User: The target is a bacterial S-adenosylmethionine decarboxylase: MTKNQTSQELILNLYNCSLEVVSSKEKIQEFVDLLCPLIEMKKYGPLRIERFGQKSLFGEGYSFLQFIETSSVTGHLIEINEPKAYINIFSCQHFNAIKAAKFTKEFFKAKRIRKKIIYR

The starting binder is an antibody Fv: VH: QVQLVQSGAEVKKPGASVKVSCKASGYTFVIYLIHWVRQAPGQGLEWIGKIRSDGKLKHFNQKFEDRATLTVDRSTSTVYMELSSLRSEDTAVYYCAKQEGDDLLYWGQGTTVTVSS VL: DIQMTQSPSSLSASVGDRVTITCRTSGNVHNDLAWYQQKPGKAPKLLIYNAKYLADAVPSRFSGSGSGTDYTLTISSLQPEDFATYYCQHAYSHRWTFGGGTKVEIK

Predicted starting complex, target first:
Amino acid sequence: MTKNQTSQELILNLYNCSLEVVSSKEKIQEFVDLLCPLIEMKKYGPLRIERFGQKSLFGEGYSFLQFIETSSVTGHLIEINEPKAYINIFSCQHFNAIKAAKFTKEFFKAKRIRKKIIYR
Amino acid sequence: QVQLVQSGAEVKKPGASVKVSCKASGYTFVIYLIHWVRQAPGQGLEWIGKIRSDGKLKHFNQKFEDRATLTVDRSTSTVYMELSSLRSEDTAVYYCAKQEGDDLLYWGQGTTVTVSS
Amino acid sequence: DIQMTQSPSSLSASVGDRVTITCRTSGNVHNDLAWYQQKPGKAPKLLIYNAKYLADAVPSRFSGSGSGTDYTLTISSLQPEDFATYYCQHAYSHRWTFGGGTKVEIK
């Protein structure tokens, strides 16, 4: 099994994010619009962003889903206490996960990131 | 049921400041967003700004950034809007409104602020 | 900041007429657009959210449509209680903007 023949998933936990970024639909749209070309992926359809969780332990926050022709990008953003982002990038093909992780950390201004790359 | 109760009408002279309160009740979470919107006589709605109930997120219409202050008293669930350096064109009804999702679903009764010499 | 332009600023119509109000935005708001109704002396009331969905208890004669920078509120059969001023509003960015309003008068 080679990396070029295996579907790839990048799992990102971002800690101490910018509240201004995680709480902005405009910033979430910008993130997806910049990420996709960066990792050479073409969006399919519009980004869906929803705000809910009023009754959850994490409070109200944004979640998003972007279909990509072979793939998807999803995220769940947390605004209370220490702002956080949980982001998954799945592709049926190889992508530059190191570049994606670096860009994502910088975009959300996270002080700490945990990443995991899974080959499926 | 969510309720927003605002402080009473104010009459002010030009150059003064006004502080309007908005007390929120009838919900189970301590974190919420309160917006302020004003309406001058015969005019449209004008968004002033928003504040999160823990004070950690504040944004303002650029027109008001230098004169508007938003604060919160978490112990009483009360948000305050202060507008300084008042002018006659600041005469308006001032509303607070609570954000649910991305919409202003609950509104206060409004506070009339009159600025006259 | 995203500017909101409503048209017309006012209109007169008869009971039963189809009424259309438009809202144009200076930048794409990605369907993050609400419509509010305001009657004299009252706080605004949410009618439409996310461009096309009816708020609770809003009559089905109201509908919203559009995308990108062009949005429309339609009242399919105007009723006497529909005389009011209507406002569009976006929440796409942290700084929100209302349209200038459309006053609907019933003959």
């Amino acid at each position: 099994m080679t990396k070029n023949q295996t579907s790839q998933e990048l799992i990102l936990n971002l800690y101490n994010c910018s509240l201004e970024v995680v709480s902005s639909k405009e910033k979430i749209q910008e993130f997806v619009d910049l990420l996709c070309p960066l990792i050479e992926m073409k969006k399919y359809g519009p980004l869906r962003i929803e705000r809910f969780g009023q009754k959850s332990l994490f409070g109200e926050g944004y979640s998003f889903l972007q279909f990509i022709e072979t793939s998807s990008v999803t995220g769940h953003l947390i605004e209370i206490n220490e702002p956080k982002a949980y982001i998954n990038i799945f592709s049926c093909q190889h992508f530059n996960a190191i570049k994606a992780a670096k860009f994502t950390k910088e975009f959300f201004k996270a002080k700490r990131i945990r990443k995991k790359i899974i080959y499926r | 049921q969510v309720q927003l109760v605002q402080s009473g009408a104010e009459v002010k002279k030009p150059g003064a400041s006004v502080k309007v309160s908005c007390k929120a009740s009838g919900y189970t979470f301590v974190i919420y967003l309160i917006h302020w919107v004003r309406q001058a006589p015969g005019q449209g709605l004008e968004w002033i700004g928003k504040i999160r109930s823990d004070g950690k997120l504040k944004h303002f219409n650029q027109k008001f950034e230098d004169r508007a202050t938003l604060t919160v008293d978490r112990s009483t669930s009360t948000v305050y809007m202060e507008l300084s350096s008042l002018r006659s064109e600041d005469t308006a009804v001032y509303y607070c409104a609570k954000q649910e999702g991305d919409d202003l679903l609950y509104w206060g009764q409004g506070t009339t602020v009159t600025v006259s010499s | 900041d995203i500017q909101m332009t409503q048209s017309p600023s006012s209109l007169s119509a008869s009971v039963g007429d189809r009424v259309t109000i438009t809202c144009r935005t200076s930048g794409n708001v990605h369907n993050d657009l609400a419509w509010y109704q305001q009657k004299p002396g009252k706080a605004p009331k949410l009618l439409i959210y996310n461009a096309k969905y009816l708020a609770d208890a809003v009559p089905s004669r109201f509908s919203g449509s559009g995308s990108g920078t062009d949005y429309t509120l339609t009242i399919s059969s105007l009723q006497p209680e529909d005389f009011a001023t209507y406002y569009c509003q976006h929440a796409y960015s942290h700084r929100w903007t209302f349209g200038g309003g459309t006053k609907v008068e019933i003959k």

How does it sit on the target?

Model: With each chain numbered sequentially, heavy Asp102 and light Asp32 both form salt bridges with target Lys25. Light residues 92 to 94 lie along the neighboring helical surface, at target Glu20 and Ser23 to Glu26. Heavy Phe29 rests on target Gln54 and Lys55, heavy Ile31 meets target Ile80, and heavy Arg52 pairs with target Glu79. All structures and outcomes here are computed predictions, untested by experiment.

User: I'm thinking about light p.Asp32Ser. Worth it?

Model: Probably, yes. A large gain in binding is predicted. In CDR-L1, serine replaces the salt bridge to target Lys25 with a hydrogen bond and still nestles against it. Heavy Arg52 also gains contact with target Leu19, and light Tyr92 with target Gln29. Since heavy Asp102 already pairs with the lysine, a small neutral partner may suit it better than a second acid. This mutant becomes the parent.

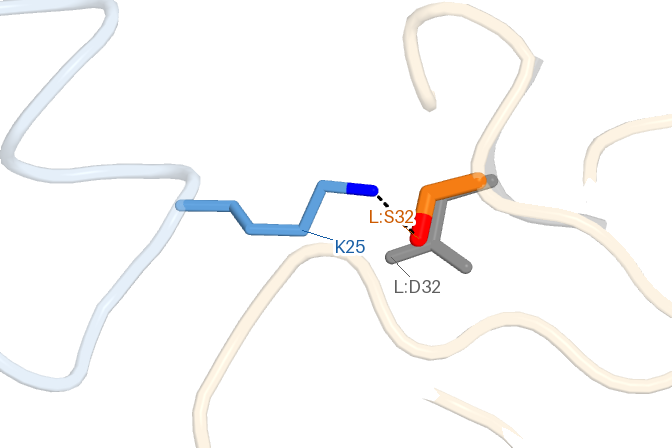
Light p.Asp32Ser beside target Lys25, with the old side chain gray, the new one orange and the target blue. Each close-up shows one of several predicted models, with close polar atoms joined by dashes; only those that persist from model to model count as bonds in the text.

User: Real talk, is heavy p.Asp102Tyr good or bad news?

Model: Bad news: predicted binding suffers greatly. This CDR-H3 aspartate pairs with target Lys25, hydrogen-bonds to target Tyr62 and touches target Arg51. The mutant cannot be placed reliably, so its contacts are unknown, but losing the charge and adding bulk plausibly disrupts that network.

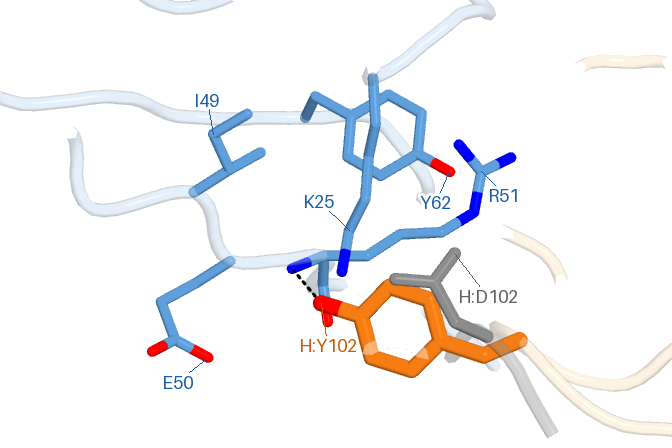
Heavy p.Asp102Tyr with target Lys25, Arg51 and Tyr62.

User: Rate heavy p.Tyr27Ser/p.Glu100Thr as a modification.

Model: Very harmful to binding, by prediction. In the parent, heavy Tyr27 in CDR-H1 has no lasting target contact, and heavy Glu100 in CDR-H3 only grazes target Gln54 and Glu60. No trustworthy placement emerges for the mutant. Those sparse contacts don't explain the loss, and neither substitution can be blamed alone.

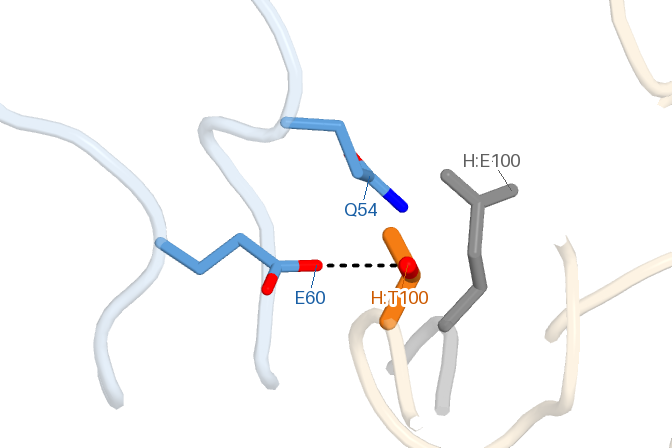
Heavy p.Glu100Thr with target Gln54 and Glu60.

User: Briefly, what is the expected effect of heavy p.Tyr27Lys?

Model: It is expected to diminish binding sharply. Neither residue holds the target steadily, yet the binder shifts. Heavy Arg52 loses its salt bridge to target Glu79, while light Ser32 and Tyr92 lose their packing against target Lys25 and Gln29, respectively. The aromatic ring may support the shape of CDR-H1.

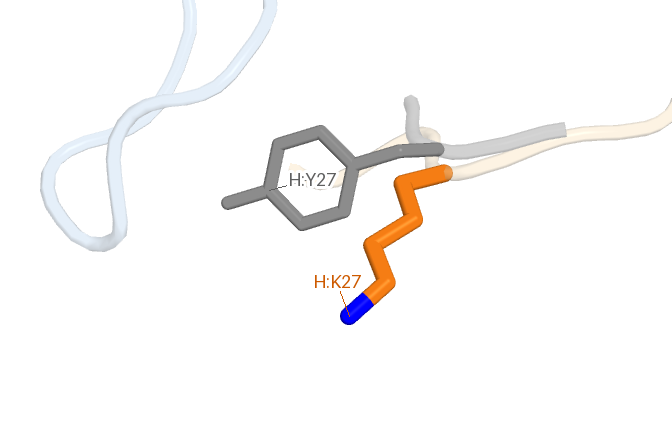
Heavy p.Tyr27Lys, with the old binder laid onto the new pose.

User: Is heavy p.Ile31Val/p.Gly101Lys worth making?

Model: Probably, yes; binding is predicted to rise. The smaller valine in CDR-H1 still lies against target Ile80, and the CDR-H3 lysine keeps glycine's backbone hydrogen bond to target Glu60. Heavy Glu100 now sits near that like-charged glutamate, and light Ser32 loses its packing against target Lys25. The added positive charge might offset the neighboring acids, but neither substitution is tried alone. Both pass into the parent.

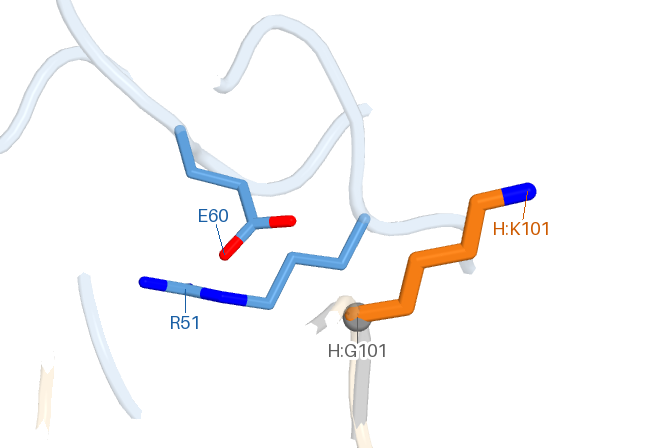
Heavy p.Gly101Lys with target Arg51 and Glu60.

User: Is light p.Tyr92Asp good or bad news?

Model: Bad news: computed binding drops steeply. This CDR-L3 tyrosine spreads over target Lys25, Glu26 and Gln29, and shares a main-chain hydrogen bond with that glutamate. The mutant's position is uncertain. Aspartate presumably gives up the broad packing surface while bringing a negative charge toward target Glu26.

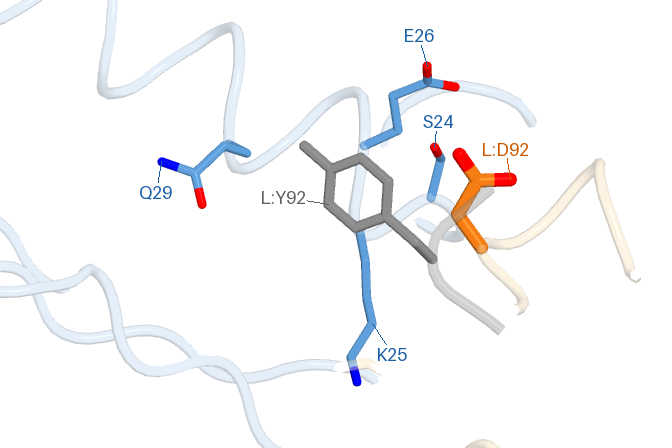
Light p.Tyr92Asp laid onto the parent's pose, with target Ser24, Lys25, Glu26 and Gln29.

User: How would you rate heavy p.Phe29Gln?

Model: Neutral for predicted binding. The CDR-H1 phenylalanine leans on target Gln54, whereas glutamine only brushes target Gln54 and Glu60. Heavy Asp102 also loses contact with target Arg51. These contacts seem to contribute little, and the parent stays.

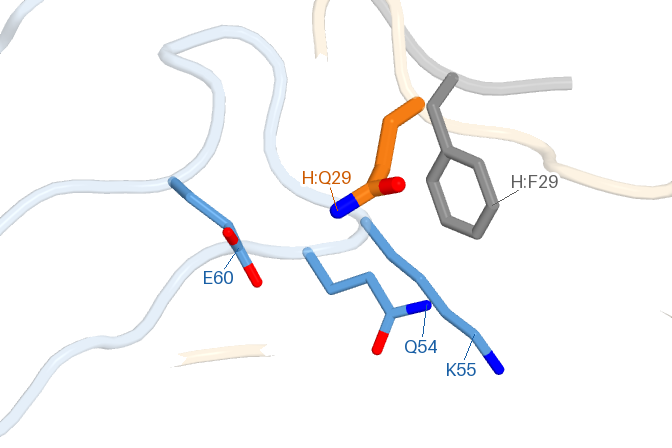
Heavy p.Phe29Gln with target Gln54, Lys55 and Glu60.

User: What should I expect from light p.Tyr92Phe/p.Trp96Arg?

Model: The pair is expected to enhance binding. Phenylalanine preserves the packing against target Lys25, Glu26 and Gln29, along with the main-chain hydrogen bond, so the hydroxyl appears dispensable. At light position 96, also in CDR-L3, neither tryptophan nor arginine consistently reaches the target. The contacts don't explain the gain or show which substitution supplies it. Both carry forward.

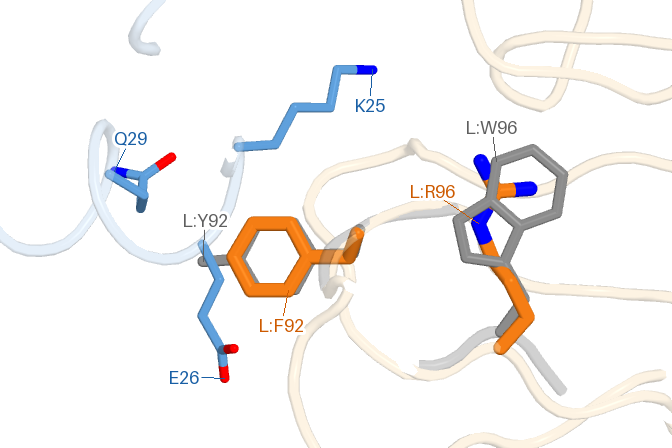
Light p.Tyr92Phe/p.Trp96Arg with target Lys25, Glu26 and Gln29.

User: I'm considering heavy p.Phe29Leu. Worth it?

Model: Not for binding; little change is expected. Leucine gives up the ring's contact with target Gln54 and finds no steady replacement. As with glutamine, that packing looks expendable. The parent keeps phenylalanine.

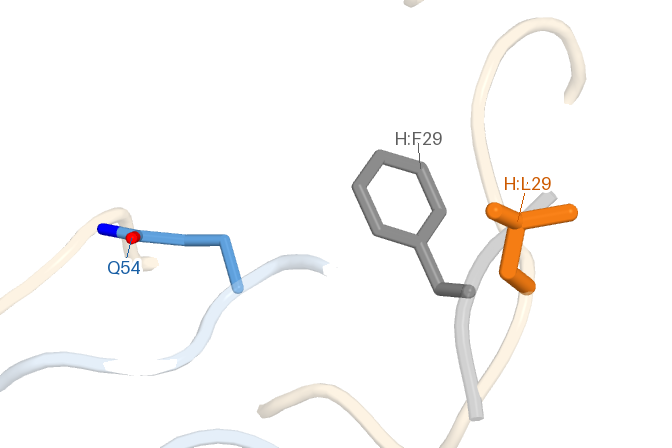
Heavy p.Phe29Leu with target Gln54.

User: What's the news on heavy p.Val30Leu?

Model: Neutral news: modelled binding is about the same. Both hydrophobic side chains reach from CDR-H1 to target Ile80, and heavy Phe29 picks up contact with target Lys55. The extra carbon brings no evident advantage, so valine stays.

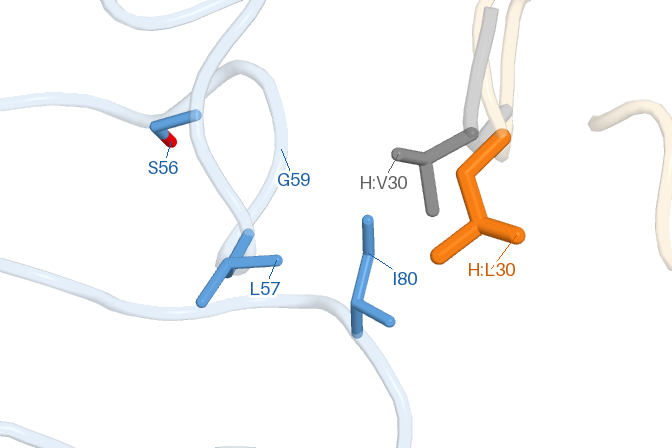
Heavy p.Val30Leu with target Ser56, Leu57, Gly59 and Ile80.

User: Rate heavy p.Tyr27Phe.

Model: Most likely neutral, by prediction. In the current parent, tyrosine touches target Lys55, a contact phenylalanine doesn't maintain. Tolerating phenylalanine but not lysine suggests that the ring matters more for loop structure than for direct contact. The parent is unchanged.

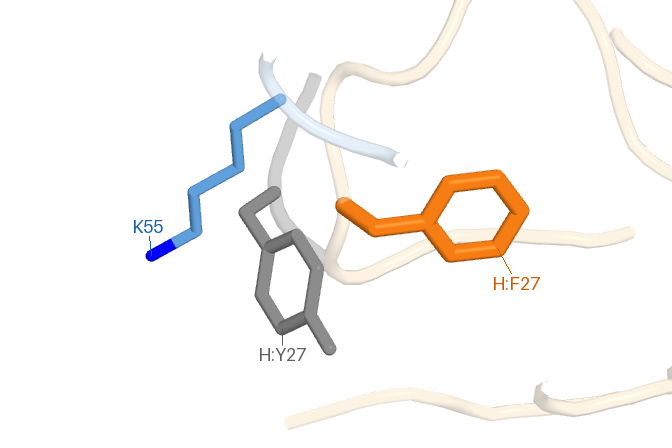
Heavy p.Tyr27Phe with target Lys55.

User: In short, what is the expected effect of light p.Ser93Thr?

Model: It is expected to have essentially no effect on binding. Both small polar residues sit against target Glu26 from CDR-L3, so the added methyl seems merely tolerated. Serine remains.

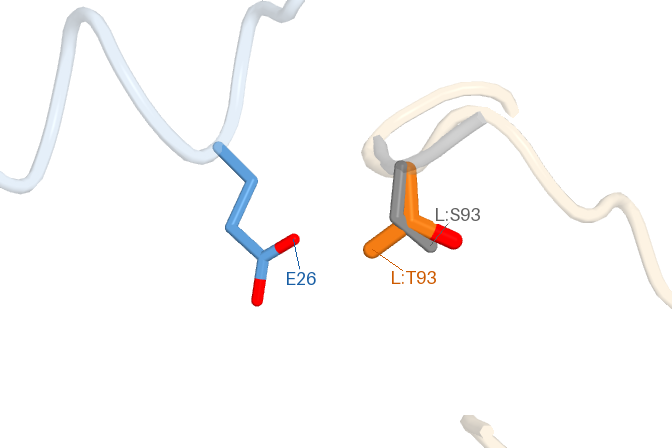
Light p.Ser93Thr with target Glu26.

User: Would light p.Ser32Gly/p.Ser93Gly be worthwhile?

Model: Probably not; binding is predicted to fall. Light position 32 loses its hydrogen bond to target Lys25 and scarcely reaches it. Light position 93 goes from resting on target Glu26 to skimming it and target Ser24. Heavy Phe29 also loses contact with target Gln54. Missing side chains or looser loops could be responsible, though the two substitutions can't be separated.

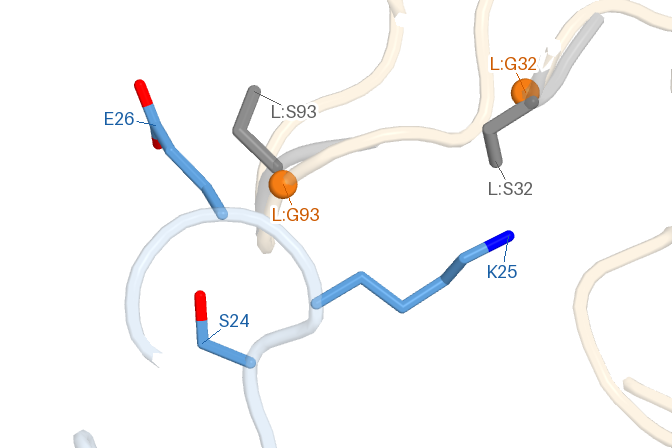
Light p.Ser32Gly/p.Ser93Gly with target Ser24, Lys25 and Glu26.

User: And heavy p.Val30Ile/p.Asp102Pro, good news or bad?

Model: Bad news: predicted binding suffers badly. The binder shifts, and heavy residue 30 meets target Leu57 instead of target Ile80. Proline retains none of the aspartate's contacts with target Lys25 and Tyr62, and heavy Lys101 loses the backbone hydrogen bonds it makes to target Arg51 and Glu60 in the parent. Proline, uncharged and rigid, is the likelier cause, since leucine is tolerated at heavy position 30, but that is an inference.

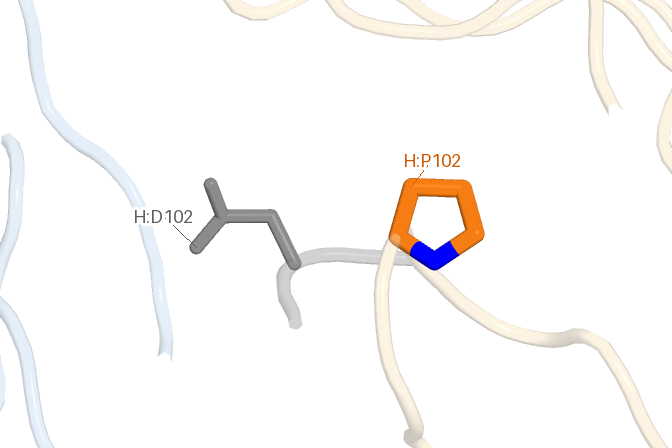
Heavy p.Asp102Pro, with the old binder laid onto the new pose.

User: Which design comes out best?

Model: The one combining heavy p.Ile31Val/p.Gly101Lys with light p.Asp32Ser/p.Tyr92Phe/p.Trp96Arg. It is predicted to bind far better than the starting design, with a confidently modelled interface.

Its sequence is: VH: QVQLVQSGAEVKKPGASVKVSCKASGYTFVVYLIHWVRQAPGQGLEWIGKIRSDGKLKHFNQKFEDRATLTVDRSTSTVYMELSSLRSEDTAVYYCAKQEKDDLLYWGQGTTVTVSS VL: DIQMTQSPSSLSASVGDRVTITCRTSGNVHNSLAWYQQKPGKAPKLLIYNAKYLADAVPSRFSGSGSGTDYTLTISSLQPEDFATYYCQHAFSHRRTFGGGTKVEIK

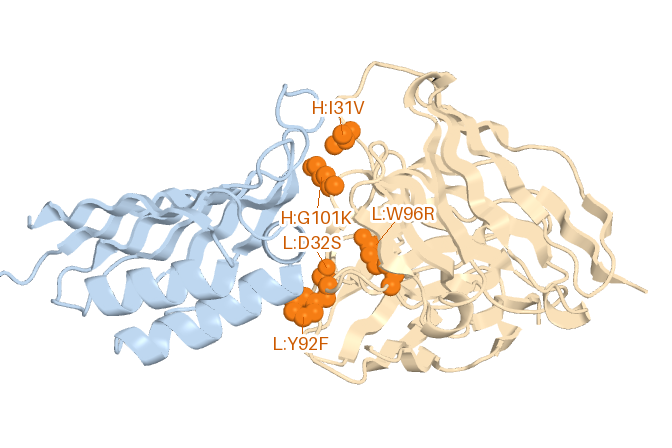
The final complex, with the target pale blue, the binder pale orange and side chains that differ from the start as orange spheres.

User: So what does this target want from a binder?

Model: The predictions favor surrounding target Lys25 with an aspartate at heavy 102, a small neutral hydrogen-bonding residue at light 32 and an aromatic ring at light 92. Aliphatic residues at heavy 30 and 31 cover target Ile80. Heavy Arg52 and His59 and light His30 and His94 add polar contacts, though none is varied. Heavy Lys101 and light Arg96 are favored only as members of their pairs, while heavy 29 and light 93 tolerate the single substitutions tried.

The predictions also favor keeping heavy 27 aromatic. They argue against replacing heavy Asp102, placing aspartate at light 32 or 92, or reducing light 32 and 93 together to glycine.